# Changing an antibody Fv against a Paenibacillus DUF4829 protein

The target is a DUF4829 domain-containing protein from Paenibacillus.

Target sequence: MRKSRILLIWMLALFLTACSSSDDASLPDVQERERKDAINTEQMRKENELLKEQVRNNQKEKDEKDAKEQEEVESLRETLNITFKLMAAMQSNNYTYLESVSSPNIEISQQNNIIISKLEQGDYEVPFLQDVSLNNLEYRGFNPLDSDRVILHMAIIWSDGNSALDLYYIRSEEGNWLFDGLLTNG

Starting Fv, numbered sequentially along each chain: VH: EVQLVQSGAEVKKPGESLKISCKGSGYGSNNYTMGWVRQMPGKGLEWMGDIDNVLLMKTYSEKFKVQVTISADKSISTAYLQWSSLKASDTAMYYCARTWDLDEDDINNGYPYWGQGTLVTVSS VL: DIVMTQTPLSLSVTPGQPASISCRSSQSPLYDYGNTYNHWYLQKPGQSPQLLIYKVSNRASGVPDRFSGSGSGTDFTLKISRVEAEDVGVYYCSQDNLITRTFGQGTKVEIK

Folding the sequences together gives this model.
Amino acid sequence: MRKSRILLIWMLALFLTACSSSDDASLPDVQERERKDAINTEQMRKENELLKEQVRNNQKEKDEKDAKEQEEVESLRETLNITFKLMAAMQSNNYTYLESVSSPNIEISQQNNIIISKLEQGDYEVPFLQDVSLNNLEYRGFNPLDSDRVILHMAIIWSDGNSALDLYYIRSEEGNWLFDGLLTNG
Amino acid sequence: EVQLVQSGAEVKKPGESLKISCKGSGYGSNNYTMGWVRQMPGKGLEWMGDIDNVLLMKTYSEKFKVQVTISADKSISTAYLQWSSLKASDTAMYYCARTWDLDEDDINNGYPYWGQGTLVTVSS
Amino acid sequence: DIVMTQTPLSLSVTPGQPASISCRSSQSPLYDYGNTYNHWYLQKPGQSPQLLIYKVSNRASGVPDRFSGSGSGTDFTLKISRVEAEDVGVYYCSQDNLITRTFGQGTKVEIK
């Protein structure tokens, strides 16, 4: 539907040509015609400037929407990648990796193999999860709360049911995503 | 039908350890949260903490998080409440309670099922 | 932690008359898929607590329709349209934020 960008100017030009009583015009009619032509030219110029502004505004809105969509896709990819590595690190007791991807709201207990999520509502303790891998970890959704905080909704699928997991991520001042909490609904 | 059966009453002295249990039974018990609730003599209900029966994820009330340990053994459908060193102020009735089976699309997280209570008396 | 404040703390009711118990939370409940996690329990003398109302207004299985719950924001109400002798006990409101839970102080309901 790309049909309209020249139409308006040519239609106005054709309209002016069609409106001729071609012979002689008296002097008073000439002055009135010149005033109407000046007014019409100024109206066309104002209309053209409004159309140019509308095009610029529409392009700005599209560019902003595309950038937001790209940011959300990158955020999903990065946090999902961290999620799989986080599950592997819990099973291998990779404390170095766990600490490197965790925000200040996370405490890793090496003595007890526990992740403690320190949330406003309270502390949530998670023993290092076992038997979780690509074979049974399922993506359920992604919730970008704002540009610096997202929730990744996952589930662990068992032979006799599933367990819902919400993984909270926060962007650091350096722009990196950090693991900020692990909760189950219940 | 879901039933929660708690271990029997305990009479203890200050400084002793104690572990009480809550065993669940009944159909439809795949994924749920088990909680512990204290009731001191003549007082109201106090939530102590929750534990999920599958992943053993747990939360504590701030008041209780350094005083007790909550744990579970999913192979026998049993949750535990444990003290390393009892105080006289731990004298109370302790209830276990649990949620319905968890449903991601319709969260019902109240406690419809309750144990009979375990009376713990701590005195010298 | 959330603080739940019940009023009144004690209520003496003539049989057949209505009763109303108020519960106020220190924080608005966490909004989650349109749910508000405010619940009501009854503990009859010598018994374990029992769930009456969950998520503000839903009656638990077997709870008579003379019990109703309502509320929004930080204010919640349990109503008993006609108090009966079997309704004697301590009523607790409870709220959770999907991580921790809190009970109110309780409201003791007695028959005059």

All structures and outcomes here are predictions, and no experiment backs them.

## VH L56G

VH L56 only grazes target P127, so what happens when it becomes glycine? The variant underperforms the starting design by a wide margin in silico, with no reliable pose. So slight a contact cannot explain this; glycine may loosen CDR-H2, whose other residues lie against the target. The start remains the running best.

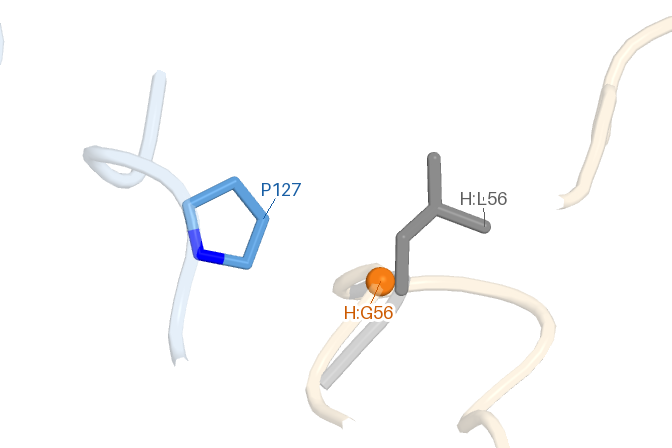
VH L56G beside target P127, with the old side chain gray, the new one orange and target residues blue. Only one of the repeated predictions is pictured each time, with dashes for its possible hydrogen bonds; the text counts only contacts that most of the models share.

## VH N30S

VH N30 hydrogen-bonds to the backbone of target D160. How does serine compare? It ties with the running best in silico and is not kept. S30 makes the same bond, suggesting that either small polar residue can serve.

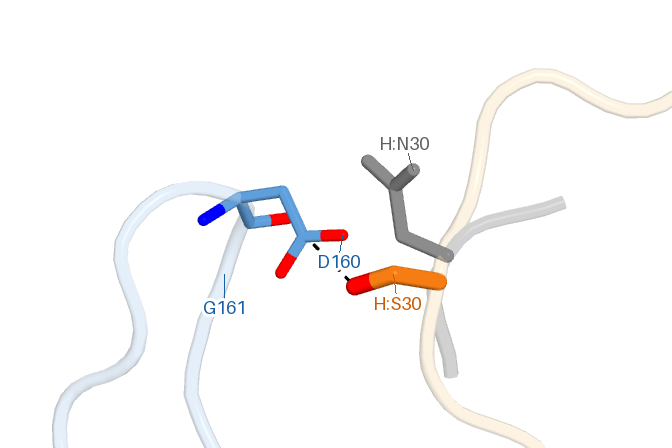
VH N30S with target D160 and G161.

## VH V54D and VL Y33D/N97D

VH V54 rests on target W158, VL N97 lies against target Q121, and VL Y33 has no steady partner. What if all three become aspartate? In silico, the variant badly underperforms the running best and is dropped. No dependable pose emerges. The added negative charge may be repelled by target acids such as D160 and E120, but no single change can be blamed.

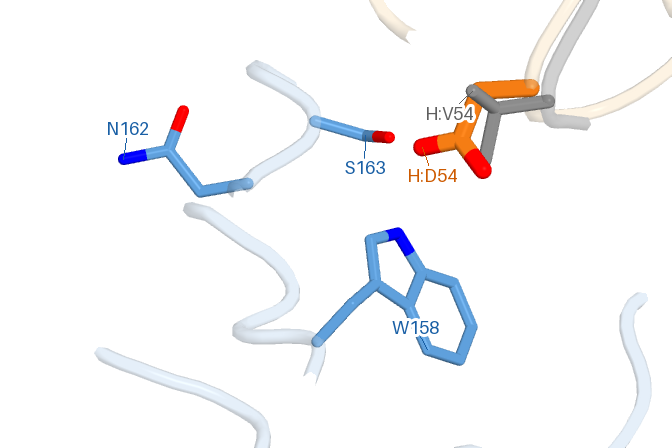
VH V54D, laid onto the earlier pose, with target W158, N162 and S163.

## VH N31Y/M57V and VL T100N

VH N31 and VL T100 hydrogen-bond to the target backbone at N162 and Q121, respectively, while VH M57 spans target Y124, V126, L129, L165, L182 and T184. What comes of tyrosine at 31, valine at 57 and asparagine at 100? The computed result is about level, so the running best stands.

VH Y31 meets target S163 and hydrogen-bonds to N185, the shorter VH V57 retains only Y124 and V126, and VL N100 has no steady contact. Elsewhere, VL L98 and I99 gain packing, while VH K58 and K65 lose their bonds to target E125 and D123. Gains and losses plausibly cancel.

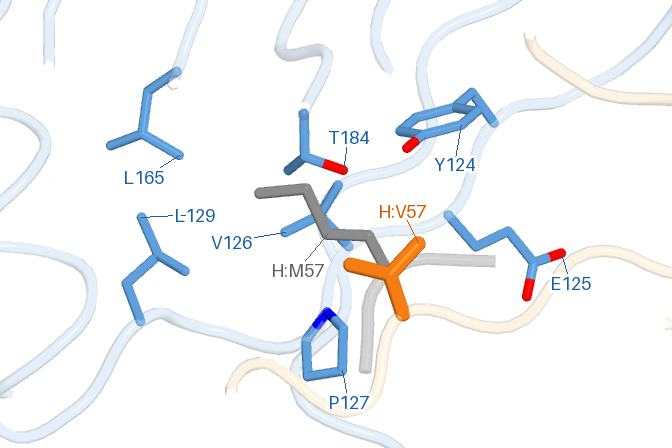
VH M57V among target Y124, V126, L129, L165 and T184.

## VH L55W/M57L and VL Y33Q

VH L55 nestles against target L129, I156, W158 and S163, VH M57 covers the adjoining hydrophobic patch, and VL Y33 lacks a steady contact. How do tryptophan, leucine and glutamine fare in their places? They underperform the running best severely in silico and are discarded. Without a trustworthy pose the cause is uncertain, though tryptophan may be too bulky for a space that fits leucine.

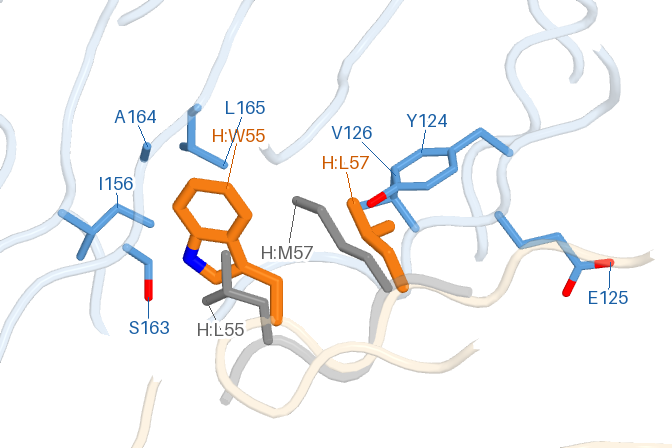
VH L55W/M57L, laid onto the earlier pose, with target Y124, V126, I156, S163 and L165.

## VH L102F

In CDR-H3, VH L102 touches target G186. What does phenylalanine do here? The variant matches the running best in silico and is not adopted. The ring also reaches target A164 and N185, and VH D52 now meets target T184, but this extra packing apparently adds little.

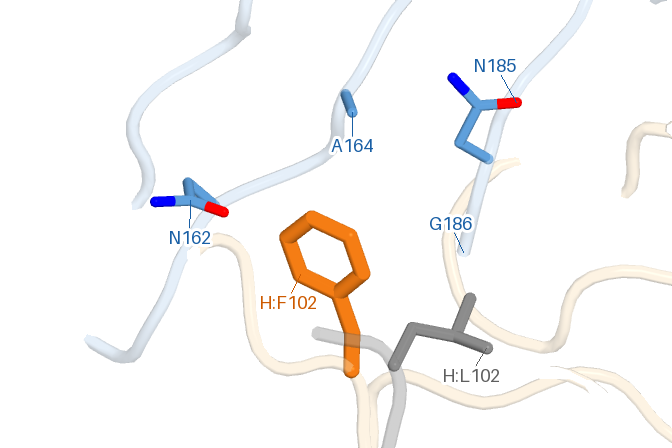
VH L102F with target N162, A164, N185 and G186.

## VL N97Q

VL N97 sits against target Q121, so what follows from lengthening it to glutamine? This variant underperforms in silico, leaving the running best in place. Q97 only brushes Q121, although VL I99 and T100 gain packing on target Y124 and Q121. The longer amide probably fits this part of CDR-L3 less well.

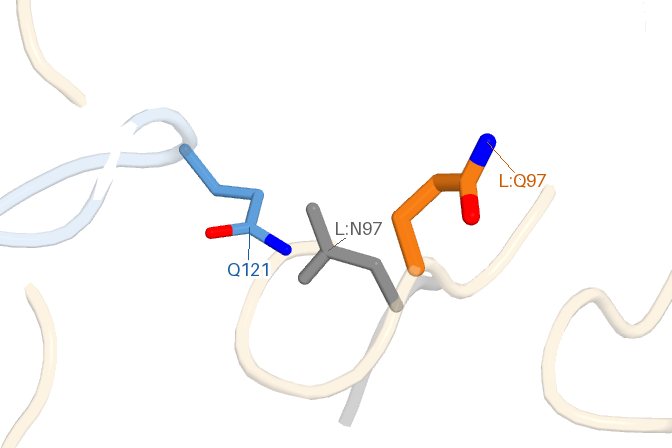
VL N97Q beside target Q121.

## VH V54R

VH V54 leans on target W158. What happens with arginine? The variant outperforms the running best in silico and replaces it.

R54 keeps the W158 contact and adds a salt bridge to target D160. Its hydrocarbon stem likely does valine's job while its charged tip reaches the acid. Elsewhere, VH E104 gains a hydrogen bond to target N162 and VL I99 meets target G122, while VH L55 loses target S163.

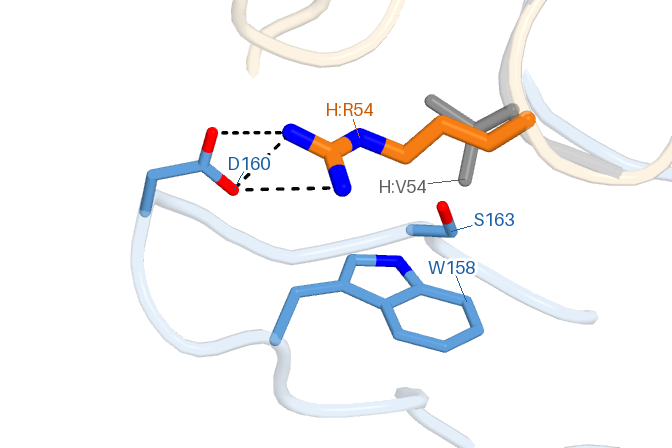
VH V54R with target W158, D160 and S163.

## VH T33D/E104M and VL Y33K

In the running best, VH T33 grazes target G186, VH E104 forms a salt bridge with target R140 and a hydrogen bond with N162, and VL Y33 now hydrogen-bonds to target H153. What if they become aspartate, methionine and lysine? The combination underperforms in silico and is set aside.

VH M104 rests on target A164 without glutamate's polar bonds, VH D33 skims target N185, and VL K33 finds no steady partner. Losing the salt bridge is a plausible cause, though that change is not tested alone.

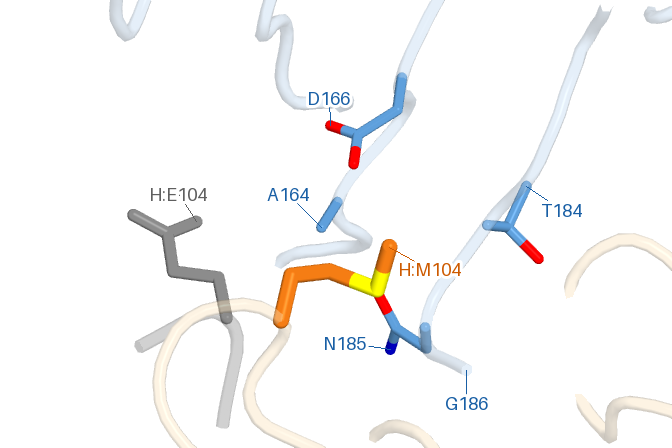
VH E104M, with the old binder laid onto the new pose, near target A164, D166 and N185.

## VH D52F

VH D52 lies in CDR-H2 without a steady target contact. Does phenylalanine make a difference? It outperforms the running best in silico and is carried forward with V54R.

F52 lies against target S163, T184 and G186, suggesting that the ring fills space the aspartate leaves unused. VH S29 also gains contact with target D160, and VL Y33 hydrogen-bonds to target N143.

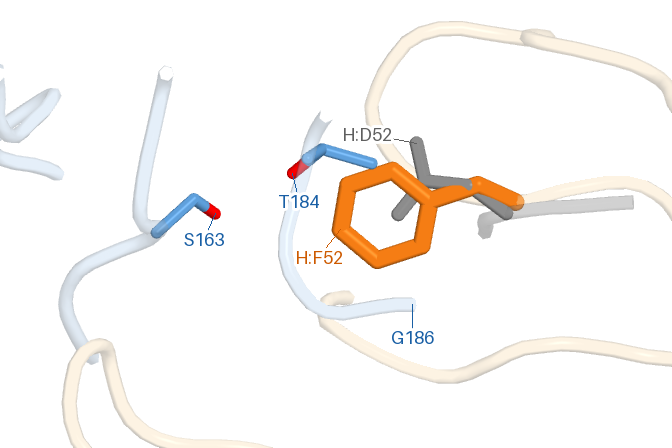
VH D52F with target S163, T184 and G186.

## VH R54N

VH R54 touches target W158 and pairs with D160. How does neutral asparagine compare? It underperforms the running best in silico, so arginine stays. N54 still touches W158, but the salt bridge disappears, as does the bond from VL Y33 to target N143. Since valine and asparagine both reach W158, arginine's advantage probably comes from the charge pair.

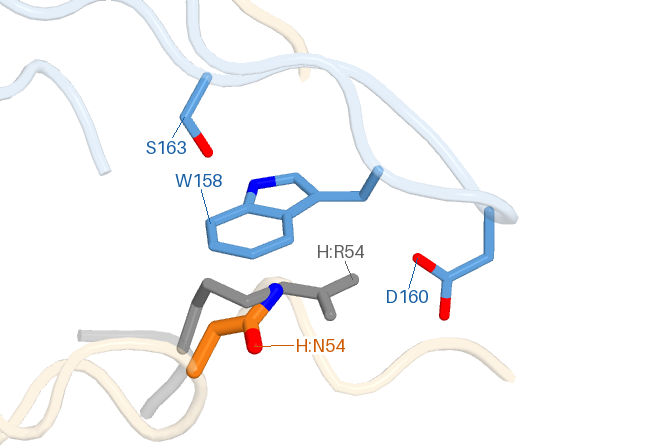
VH R54N with target W158, D160 and S163.

## VL Y31H

VL Y31 has no lasting contact with the target, so what does histidine bring? The prediction is essentially unchanged, and the running best is retained. H31 also lacks a partner. The bond from VL Y33 to target N143 is lost here too, which suggests that it matters little.

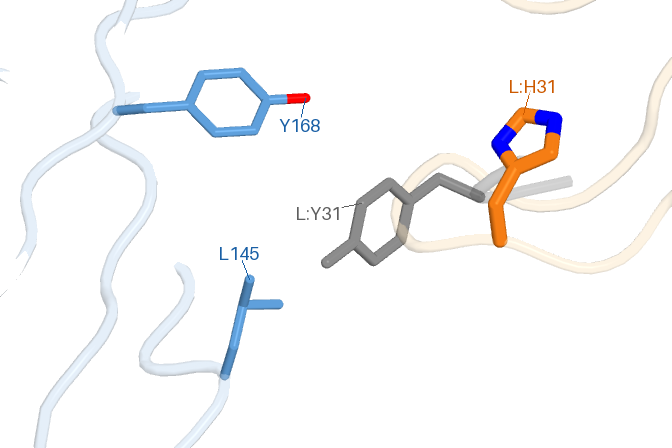
VL Y31H with target L145 and Y168.

## VH G28M/I107T and VL T100F

These positions now make only glancing contacts: VH G28 with target D160, VH I107 with target N185, and VL T100 with target Q121 and G122. What do methionine, threonine and phenylalanine do there? Together they outperform the running best in silico, and all three are kept.

VL F100 covers target L119, Q121 and G122, whereas VH M28 and T107 have no steady partners. VH Y60 and E62 gain backbone-to-backbone hydrogen bonds with target D123 and Q121, and VH T33 bonds to the backbone of target G186. VH N31 and VL Y33 lose hydrogen bonds. The new ring may help seat this stretch of the target against VH, but the credit belongs to the three changes jointly.

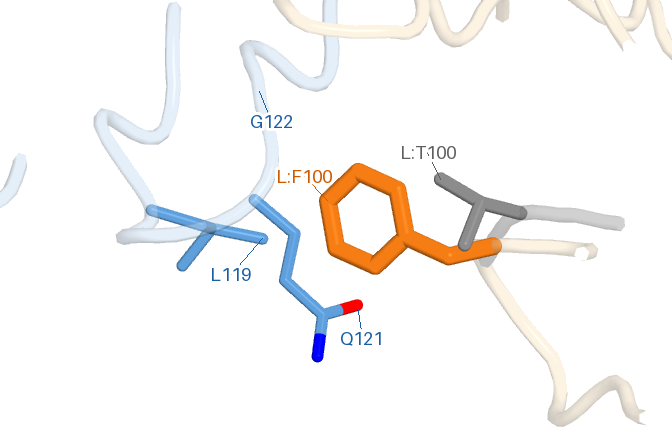
VL T100F with target L119, Q121 and G122.

## VH L55Y/L56D/D106S

VH L55 contacts target L129 and W158, VH L56 skims target E125 and P127, and VH D106 uses its backbone to bond to target N185. What results from tyrosine, aspartate and serine? The variant underperforms heavily in silico, and the running best holds.

VH Y55 touches more of the target and hydrogen-bonds to W158, VH D56 remains peripheral, and VH S106 loses the N185 bond. Meanwhile, VH N30 and T33 lose their bonds to target D160 and G186, and VH M57 loses target L129. The larger ring may displace its neighbours, or aspartate may unsettle the loop; this variant cannot separate the causes.

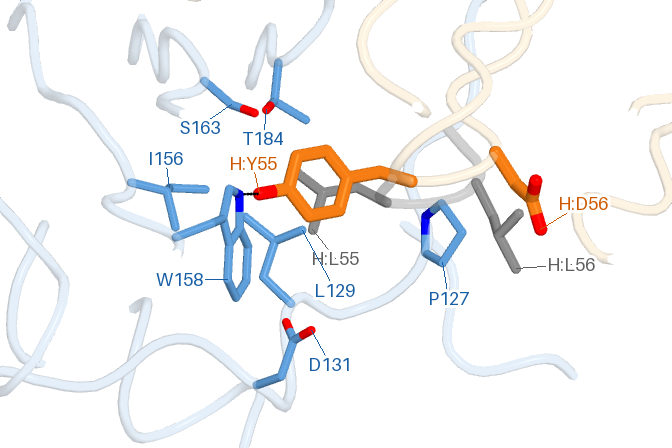
VH L55Y/L56D with target P127, L129, I156, W158, S163 and T184.

## The final design and what the target wants

The best design overall carries VH G28M/D52F/V54R/I107T and VL T100F. It far outperforms the start in silico, with a confidently predicted interface.

Final sequence: VH: EVQLVQSGAEVKKPGESLKISCKGSGYMSNNYTMGWVRQMPGKGLEWMGDIFNRLLMKTYSEKFKVQVTISADKSISTAYLQWSSLKASDTAMYYCARTWDLDEDDTNNGYPYWGQGTLVTVSS VL: DIVMTQTPLSLSVTPGQPASISCRSSQSPLYDYGNTYNHWYLQKPGQSPQLLIYKVSNRASGVPDRFSGSGSGTDFTLKISRVEAEDVGVYYCSQDNLIFRTFGQGTKVEIK

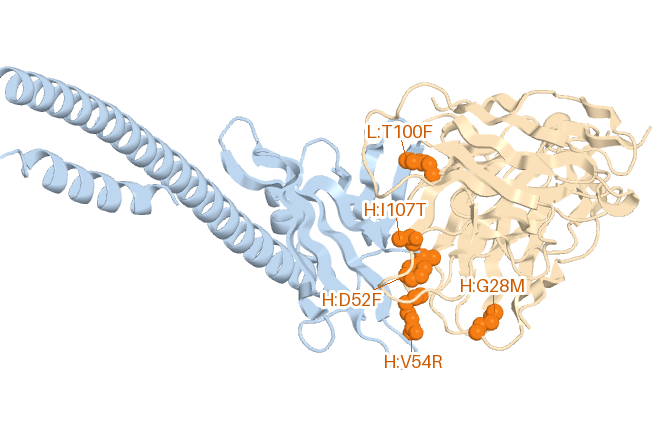
The final complex, with the target pale blue, the binder pale orange and side chains that differ from the start as orange spheres.

The predictions favor an interface built around CDR-H2. They prefer an aromatic ring at VH 52 against target S163, T184 and G186, and a long, positive side chain at VH 54 that reaches both target W158 and D160. Hydrophobic VH L55 and M57 cover the patch formed by target Y124, V126, L129 and W158, while VH K58, Y60 and E62 pair with the target backbone at E125, D123 and Q121.

Around that core, the favored design keeps an acid at VH 104 for target R140 and a base at VH 65 for target D123. It sets hydrophobic VL L98, I99 and F100 against target L183, Y124 and L119, although F100 is tested only alongside other changes.

The predictions argue against glycine at VH 56, glutamine at VL 97 and giving up arginine at VH 54. Less certainly, because the changes come in groups, they disfavor large aromatics at VH 55, acids at VH 54 or 56, and removing the acid at VH 104. Extra contact alone does not assure better predicted binding, especially when existing bonds are lost along the way.